User: Here are the two sequences to work from.
Target, the folate-pathway enzyme 2-amino-4-hydroxy-6-hydroxymethyldihydropteridine pyrophosphokinase from Bacteroidota: MIGMYHKVLISLGSNMGNRKENINQAIQSIQLRLGGILAQSPLYQSPSWGYEDNSYFNNILCLSSSMQPLELMEILLQIELIQGRKRKQTEGYLARTIDIDIVLIEGLVIDHPKLKVPHPRMHLRRFVLKPAVDIAPDWIHELKFQSLSELLIQCKDDSKIKQVG
Starting binder, a 67-residue minibinder: QYKILNYKENYLLALAKIAAFFRKKGMTEEYEGAKALQKFVRESSPSQKDEVKARMMKVYAKYLAAQ

Here is the predicted structure of the unmutated complex.
Amino acid sequence: MIGMYHKVLISLGSNMGNRKENINQAIQSIQLRLGGILAQSPLYQSPSWGYEDNSYFNNILCLSSSMQPLELMEILLQIELIQGRKRKQTEGYLARTIDIDIVLIEGLVIDHPKLKVPHPRMHLRRFVLKPAVDIAPDWIHELKFQSLSELLIQCKDDSKIKQVG
Amino acid sequence: QYKILNYKENYLLALAKIAAFFRKKGMTEEYEGAKALQKFVRESSPSQKDEVKARMMKVYAKYLAAQ
Repeated sequence: MIGMYHKVLISLGSNMGNRKENINQAIQSIQLRLGGILAQSPLYQSPSWGYEDNSYFNNILCLSSSMQPLELMEILLQIELIQGRKRKQTEGYLARTIDIDIVLIEGLVIDHPKLKVPHPRMHLRRFVLKPAVDIAPDWIHELKFQSLSELLIQCKDDSKIKQVG
Repeated sequence: QYKILNYKENYLLALAKIAAFFRKKGMTEEYEGAKALQKFVRESSPSQKDEVKARMMKVYAKYLAAQ
């Protein structure tokens, strides 16, 4: 593992405030702390649930990293928490401003209390699969043994997502 | 109590389960195919990674269809 580079797919999501700016700030933090951004998907808007919640904006990043998976996860968690803390102090809300999740690490299956790869619900989420297919259609899900394109085709989540960036 | 599996380790574990399923169902040709793929995965070089993945996808598709 040490010295070997892996492609990593990372999900970004925001449902409050300036959602595009929140995602852009997170991308900038990821570039500063980790580097190795190989691709960014378009930005998508999901339908909001029910009543008071803003809809989510989501996209997918592909990184190249030689970092150990748990160490990578810890850095992403730090970015998420720091950005959420600044947002909370400014707007007085408890709702998170940015969600950052590891979705896939090329060629790896990880079952750890703090990190599961592939993400256990990614195949159920159109707002993950669609942007992931935009930048990595042929990537193989290591537990489903299907490409991301195939997973998107069979995905039961029929949410009407819209490209917004 | 946690695991990190590379694709070879993961494929061999999955193929063991798949082969057992085919044998239990009496699907002899599919069982032999899964066993042959296990051997190929063990013996493959890194340059054969894409071929390993493509063959795994085919065997898994047969497994899903037989569920």
Where do they meet?

Reply: Binding effects here are predictions, scored on interfaces that a model builds; nothing is measured. In the starting model, the binder's first strand runs along target residues 109–112. Binder Lys3 and Leu5 make backbone-to-backbone hydrogen bonds with target Asp111 and Val109, while Ile4 packs against target Ile110 and Tyr2 against target His112. On helix 1, the backbone of Tyr7 bonds to that of target Gly107, the Asn10 side chain bonds to the backbone of target Glu142, and Tyr11 and Ala14 lie against target Phe145. Helix 3 adds Lys53, in a salt bridge with target Glu142, plus Met56, Met57 and Tyr60 around target Ile140, Lys144, Phe145 and Gln146. Each candidate is compared with the parent sequence, the best so far, and replaces it only if favored.

User: Take Tyr11Gly on helix 1 with Tyr60Met on helix 3. How does that candidate fare?

Reply: It is disfavored by the calculation, so the parent sequence stands. Tyr11 packs against target Phe145, and Tyr60 covers target Lys144 and Phe145. Neither new residue is placed reliably. Glycine has no side chain to cover an aromatic ring, which may contribute, but the two replacements aren't separated.

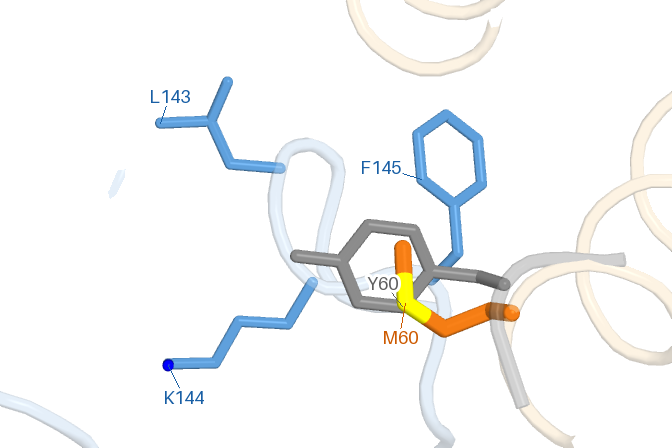
Tyr60Met, with the old side chain gray, the new one orange and target Leu143, Lys144 and Phe145 blue. Throughout, dashed lines are the polar contacts of just the one model drawn; the discussion ignores those that don't recur across predictions.

User: What about Lys3Phe, in the first strand?

Reply: The calculation favors it, and Phe3 enters the parent sequence. The backbone hydrogen bond with target Asp111 is the same before and after, since it doesn't depend on the side chain. What changes is that the phenylalanine also packs against Asp111, where the lysine side chain has no listed contact. The added nonpolar surface plausibly helps.

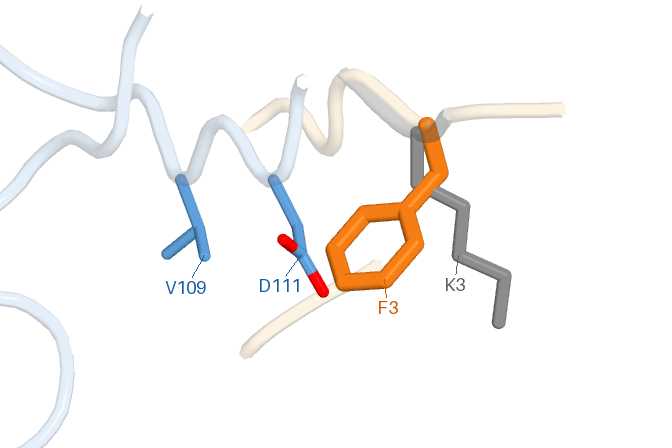
Lys3Phe beside target Val109 and Asp111.

User: Now Phe3Leu, Leu5Ala and Tyr11Asp together?

Reply: Strongly disfavored; the parent sequence is unchanged. Phe3 and Leu5 hold backbone bonds to target Asp111 and Val109, and Tyr11 packs on target Phe145. None of the three new residues gets a dependable position. All three give up nonpolar bulk, and aspartate adds a charge near an aromatic ring, a likely handicap, though the blame can't be divided.

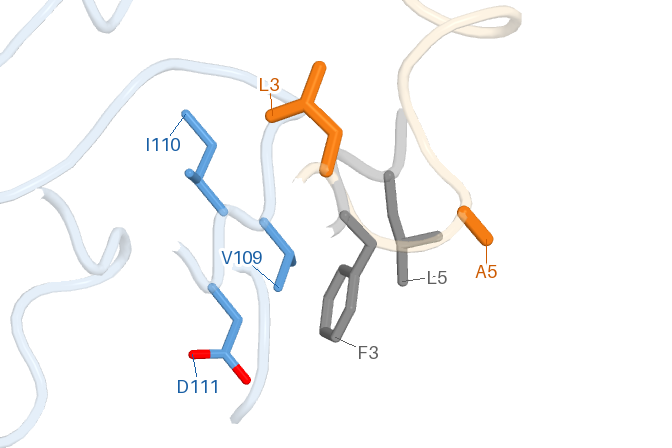
Phe3Leu and Leu5Ala beside target Val109, Ile110 and Asp111.

User: Does a subtler swap, Leu5Ile, do any better?

Reply: By the calculation it is disfavored, though not drastically, and Leu5 stays. Isoleucine keeps the backbone bond with target Val109 and even packs against that valine. The listed contacts therefore don't explain the result.

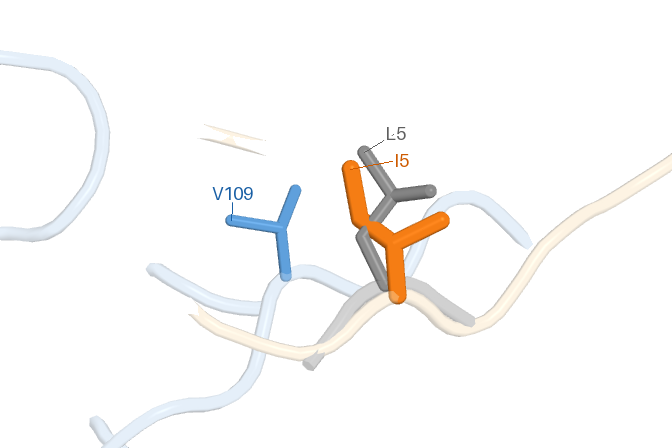
Leu5Ile beside target Val109.

User: Next are Ile4Thr and Tyr11Asp, as a pair.

Reply: That pair is strongly disfavored, and neither replacement is kept. Ile4 packs on target Ile110 and Tyr11 on target Phe145; threonine and aspartate both lack a trustworthy placement. Each is more polar than what it replaces, which suits a nonpolar neighbor poorly, but the pair doesn't show which matters more.

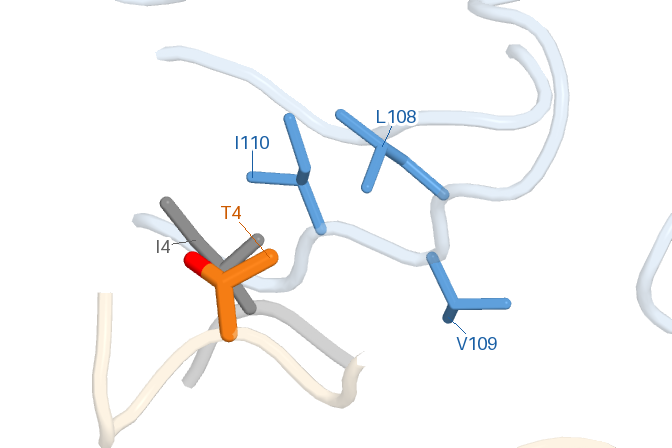
Ile4Thr, laid onto the parent pose, near target Leu108, Val109 and Ile110.

User: If position 4 needs to be nonpolar, what does Ile4Phe do by itself?

Reply: The calculation strongly disfavors it, so Ile4 remains. The isoleucine's packing against target Ile110 has no confident counterpart in the phenylalanine model. As this is a single replacement, the penalty belongs to it: nonpolar character alone isn't enough, and the larger ring is perhaps too big for the space.

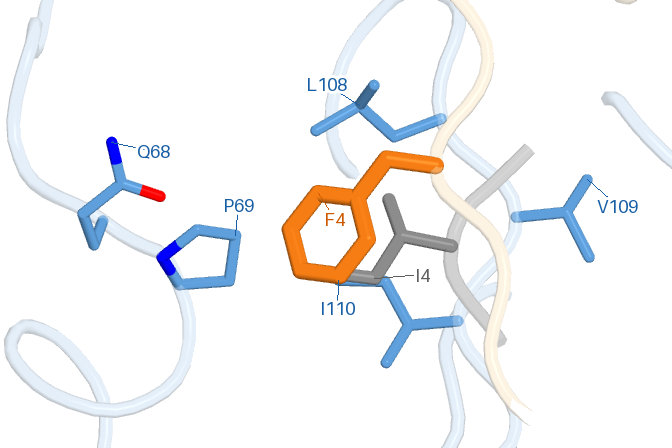
Ile4Phe near target Gln68, Pro69, Leu108, Val109 and Ile110.

User: And Ile4Tyr, Asn6Val and Tyr11Met in one candidate?

Reply: Again strongly disfavored, with the parent sequence retained. Ile4 packs on target Ile110 and Tyr11 on target Phe145, while Asn6, in a loop, only grazes target Gly107 and Leu108. The new residues have no reliable poses. Tyrosine is another bulky ring at position 4, so size may again be a problem, but the effects of the other two can't be separated from it.

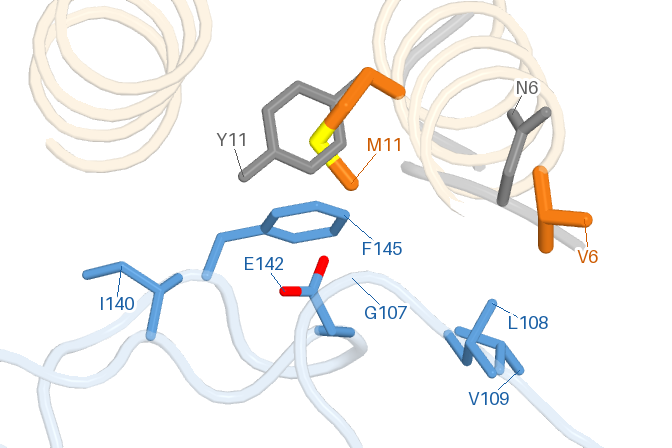
Tyr11Met and Asn6Val, laid onto the parent pose, near target Gly107, Leu108, Val109, Ile140, Glu142 and Phe145.

User: Moving to helix 3, consider Met56Phe alone.

Reply: This one is strongly disfavored, and Met56 stays. Methionine packs against target Phe145, whereas phenylalanine can't be placed with confidence. Although both are nonpolar, the rigid ring may fit less well than methionine's flexible chain.

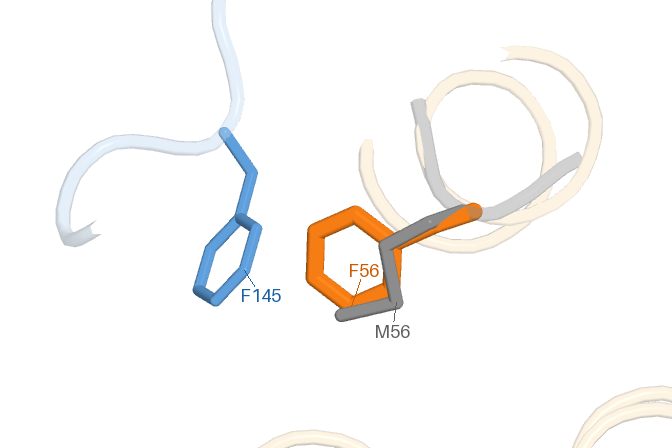
Met56Phe, laid onto the parent pose, beside target Phe145.

User: How about Tyr11Ile combined with Lys53Tyr?

Reply: It is strongly favored by the calculation, and both replacements join the parent sequence. Ile11 still packs on target Phe145, as the tyrosine did. At position 53, lysine's salt bridge, which pairs with target Glu106 in this parent's model, gives way to tyrosine packing on target Ile140 and Glu142 and a hydrogen bond to Glu142. Tyr60 also gains packing on target Lys144. Tyrosine's mix of ring and hydroxyl plausibly suits this mixed surface, but the gain belongs to the pair.

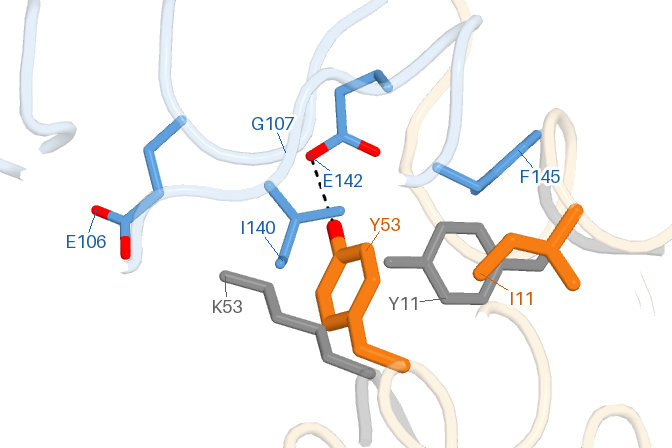
Lys53Tyr and Tyr11Ile near target Glu106, Gly107, Ile140, Glu142 and Phe145.

User: Then Tyr2Asp, Met56Ser and Tyr60Arg?

Reply: Strongly disfavored, so all three are dropped. Tyr2 packs on target His112 and Pro113, Met56 on target Phe145, and Tyr60 on target Lys144 and Phe145. No replacement has a credible pose. Polar or charged side chains are probably poor substitutes for this packing, and arginine would also bring positive charge toward Lys144. Their separate costs are unknown.

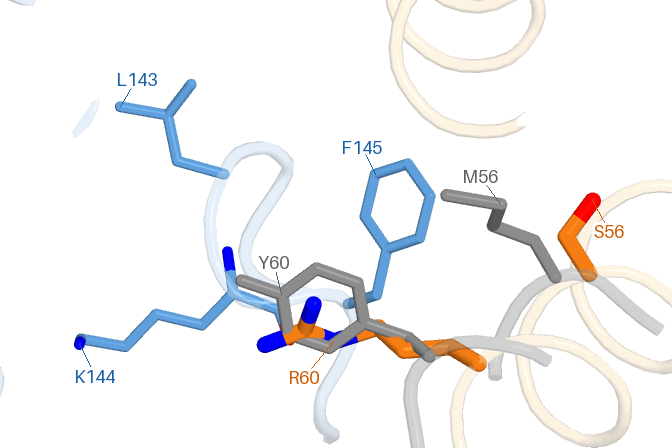
Tyr60Arg and Met56Ser near target Leu143, Lys144 and Phe145.

User: What happens with Met57Arg plus Tyr60Phe?

Reply: The calculation sees essentially no difference, and the parent sequence is kept. Arg57 holds the packing on target Ile140 and adds packing on target Phe145, a hydrogen bond to that residue's backbone and a salt bridge with target Glu150. Phe60 still covers target Lys144 and Phe145, but Ala14 loses its contact with Phe145. The new contacts don't translate into a predicted gain.

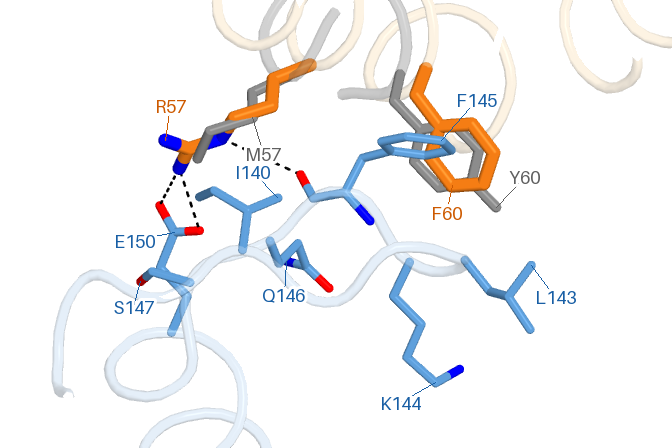
Met57Arg and Tyr60Phe near target Ile140, Leu143, Lys144, Phe145, Gln146, Ser147 and Glu150.

User: Try Ile4Phe again, now with Tyr53Thr.

Reply: The candidate is strongly disfavored, leaving Ile4 and Tyr53 in place. Ile4 packs on target Ile110, and Tyr53 packs on target Ile140 and Glu142 while hydrogen-bonding to Glu142. Neither replacement is modelled reliably. Ile4Phe fares just as badly alone in the earlier parent, so the cost of Tyr53Thr remains unclear.

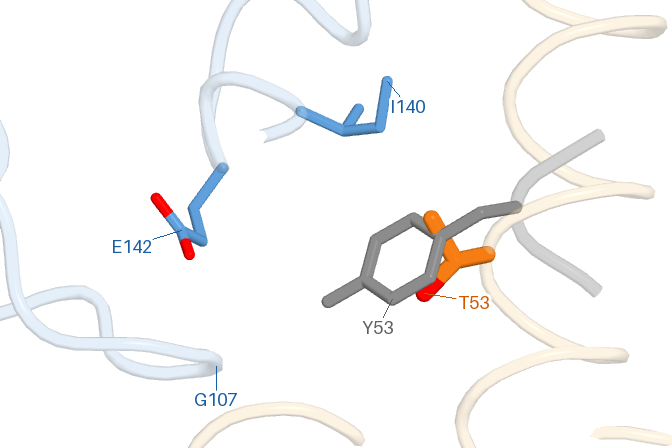
Tyr53Thr near target Gly107, Ile140 and Glu142.

User: And Ala14Thr, Tyr53Arg and Tyr60Ile?

Reply: Strongly disfavored as well; the parent sequence holds. Ala14 touches target Phe145, Tyr53 engages target Ile140 and Glu142, and Tyr60 covers target Lys144 and Phe145. The replacements have no dependable poses. Arginine could in principle pair with acidic Glu142, yet that charge match doesn't rescue the trio. Which replacement does the harm is unresolved.

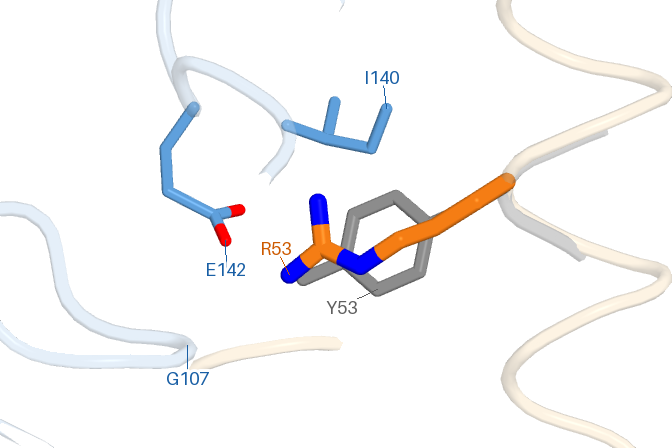
Tyr53Arg, laid onto the parent pose, near target Gly107, Ile140 and Glu142.

User: What does Met57Arg do without a partner?

Reply: It is neither favored nor disfavored, so Met57 remains. Arginine keeps the packing on target Ile140, adds packing on target Phe145 and forms a salt bridge with target Glu150. A charge pair near the edge of the site may simply offer little net benefit.

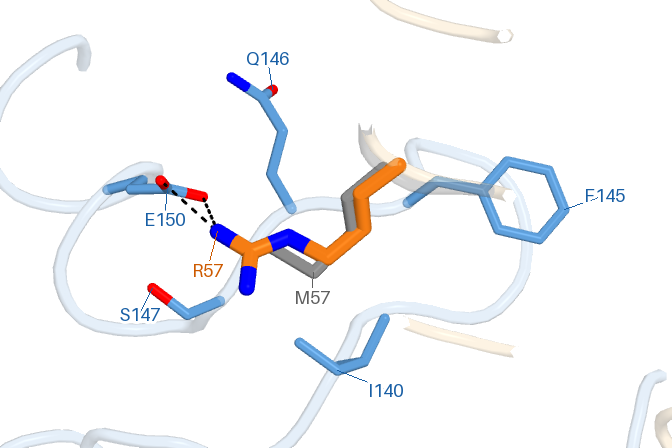
Met57Arg near target Ile140, Phe145, Gln146, Ser147 and Glu150.

User: Now Tyr2Pro, Tyr60Phe and Leu64Lys?

Reply: The calculation favors this candidate, and all three enter the parent sequence. Pro2 still packs on target His112 and Pro113, and Phe60 on target Lys144 and Phe145. Position 64 has no steady target contact either way, while Ala14 loses its contact with Phe145. With the packing at 2 and 60 merely preserved, the contacts don't say where the gain comes from.

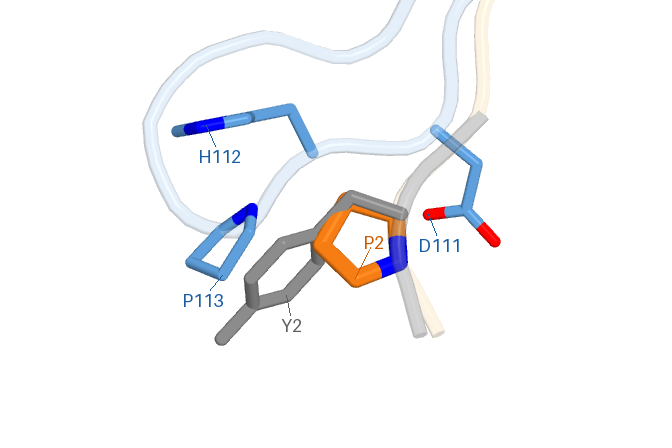
Tyr2Pro near target Asp111, His112 and Pro113.

User: How do Gln1His and Met56Ile fare?

Reply: They are strongly disfavored together, and neither is adopted. Gln1 has no steady target contact, whereas Met56 packs on target Phe145. Both new residues lack a confident pose. Isoleucine is nonpolar but branched and stiffer than methionine, which may matter, though Gln1His can't be excluded as a cause.

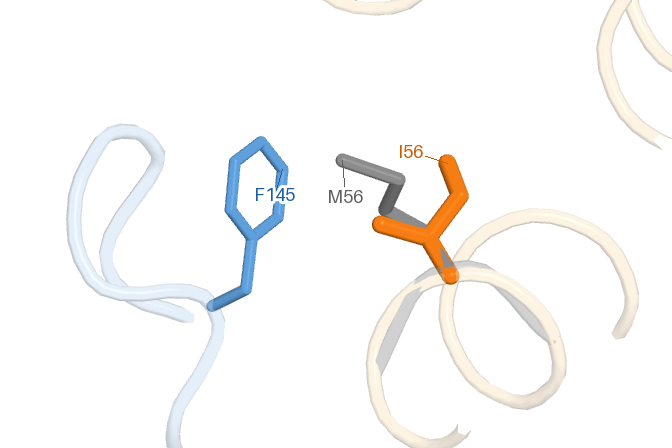
Met56Ile, laid onto the parent pose, beside target Phe145.

User: Does Met57Arg behave differently in the current parent?

Reply: No, the calculation again rates it about level, and methionine stays. Met57 now packs on both target Ile140 and Phe145. Arginine retains both contacts and adds a hydrogen bond to the backbone of Phe145 and a salt bridge with target Glu150, still without a predicted advantage.

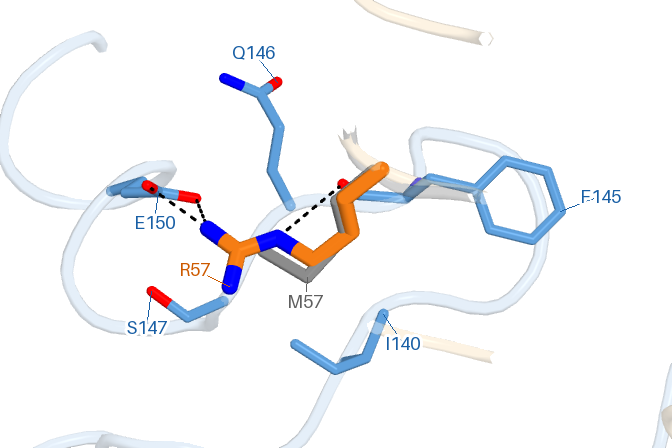
Met57Arg, in the updated parent, near target Ile140, Phe145, Gln146, Ser147 and Glu150.

User: Which sequence comes out best overall?

Reply: It is the candidate that brought in Pro2, Phe60 and Lys64, on top of Phe3, Ile11 and Tyr53. The calculation strongly favors it over the starting binder, and its interface is modelled with confidence.
Best sequence: QPFILNYKENILLALAKIAAFFRKKGMTEEYEGAKALQKFVRESSPSQKDEVYARMMKVFAKYKAAQ

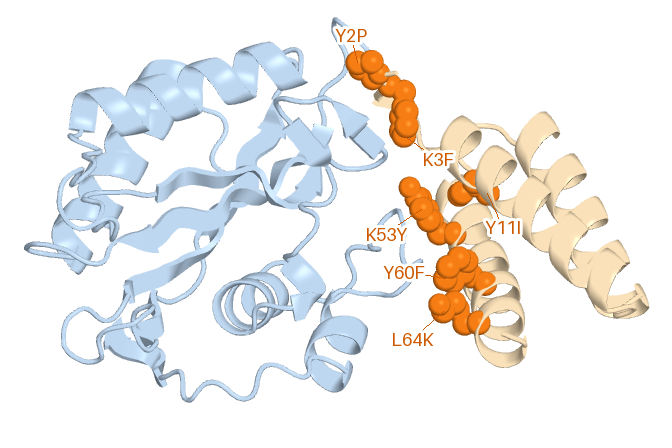
The whole final complex, target pale blue and binder pale orange, with side chains that differ from the start as orange spheres.

User: So what does this target want from a binder?

Reply: The predictions favor a strand along target residues 109–111, anchored by backbone hydrogen bonds from positions 3 and 5. Position 3 favors phenylalanine over lysine, and position 5 favors leucine over even isoleucine. Position 4 calls for isoleucine against target Ile110: phenylalanine fails alone, and candidates with tyrosine or threonine fail too.

Around target Phe145, the predictions support nonpolar side chains: isoleucine at 11, methionine at 56 and an aromatic at 60. Phenylalanine is clearly disfavored at 56; other losses there, and at 11 and 60, come from combinations. Tyrosine at 53 appears to suit target Ile140 and Glu142, though its gain arrived together with Ile11. Position 2 accepts proline against target His112 and Pro113, while aspartate appears only in a failed trio.

Position 57 tolerates methionine or arginine equally, so an extra salt bridge isn't a dependable route to stronger predicted binding. What to avoid, then, is a bulky ring at 4 or 56 and, more tentatively, polar or charged groups where the binder packs on Ile110 or Phe145.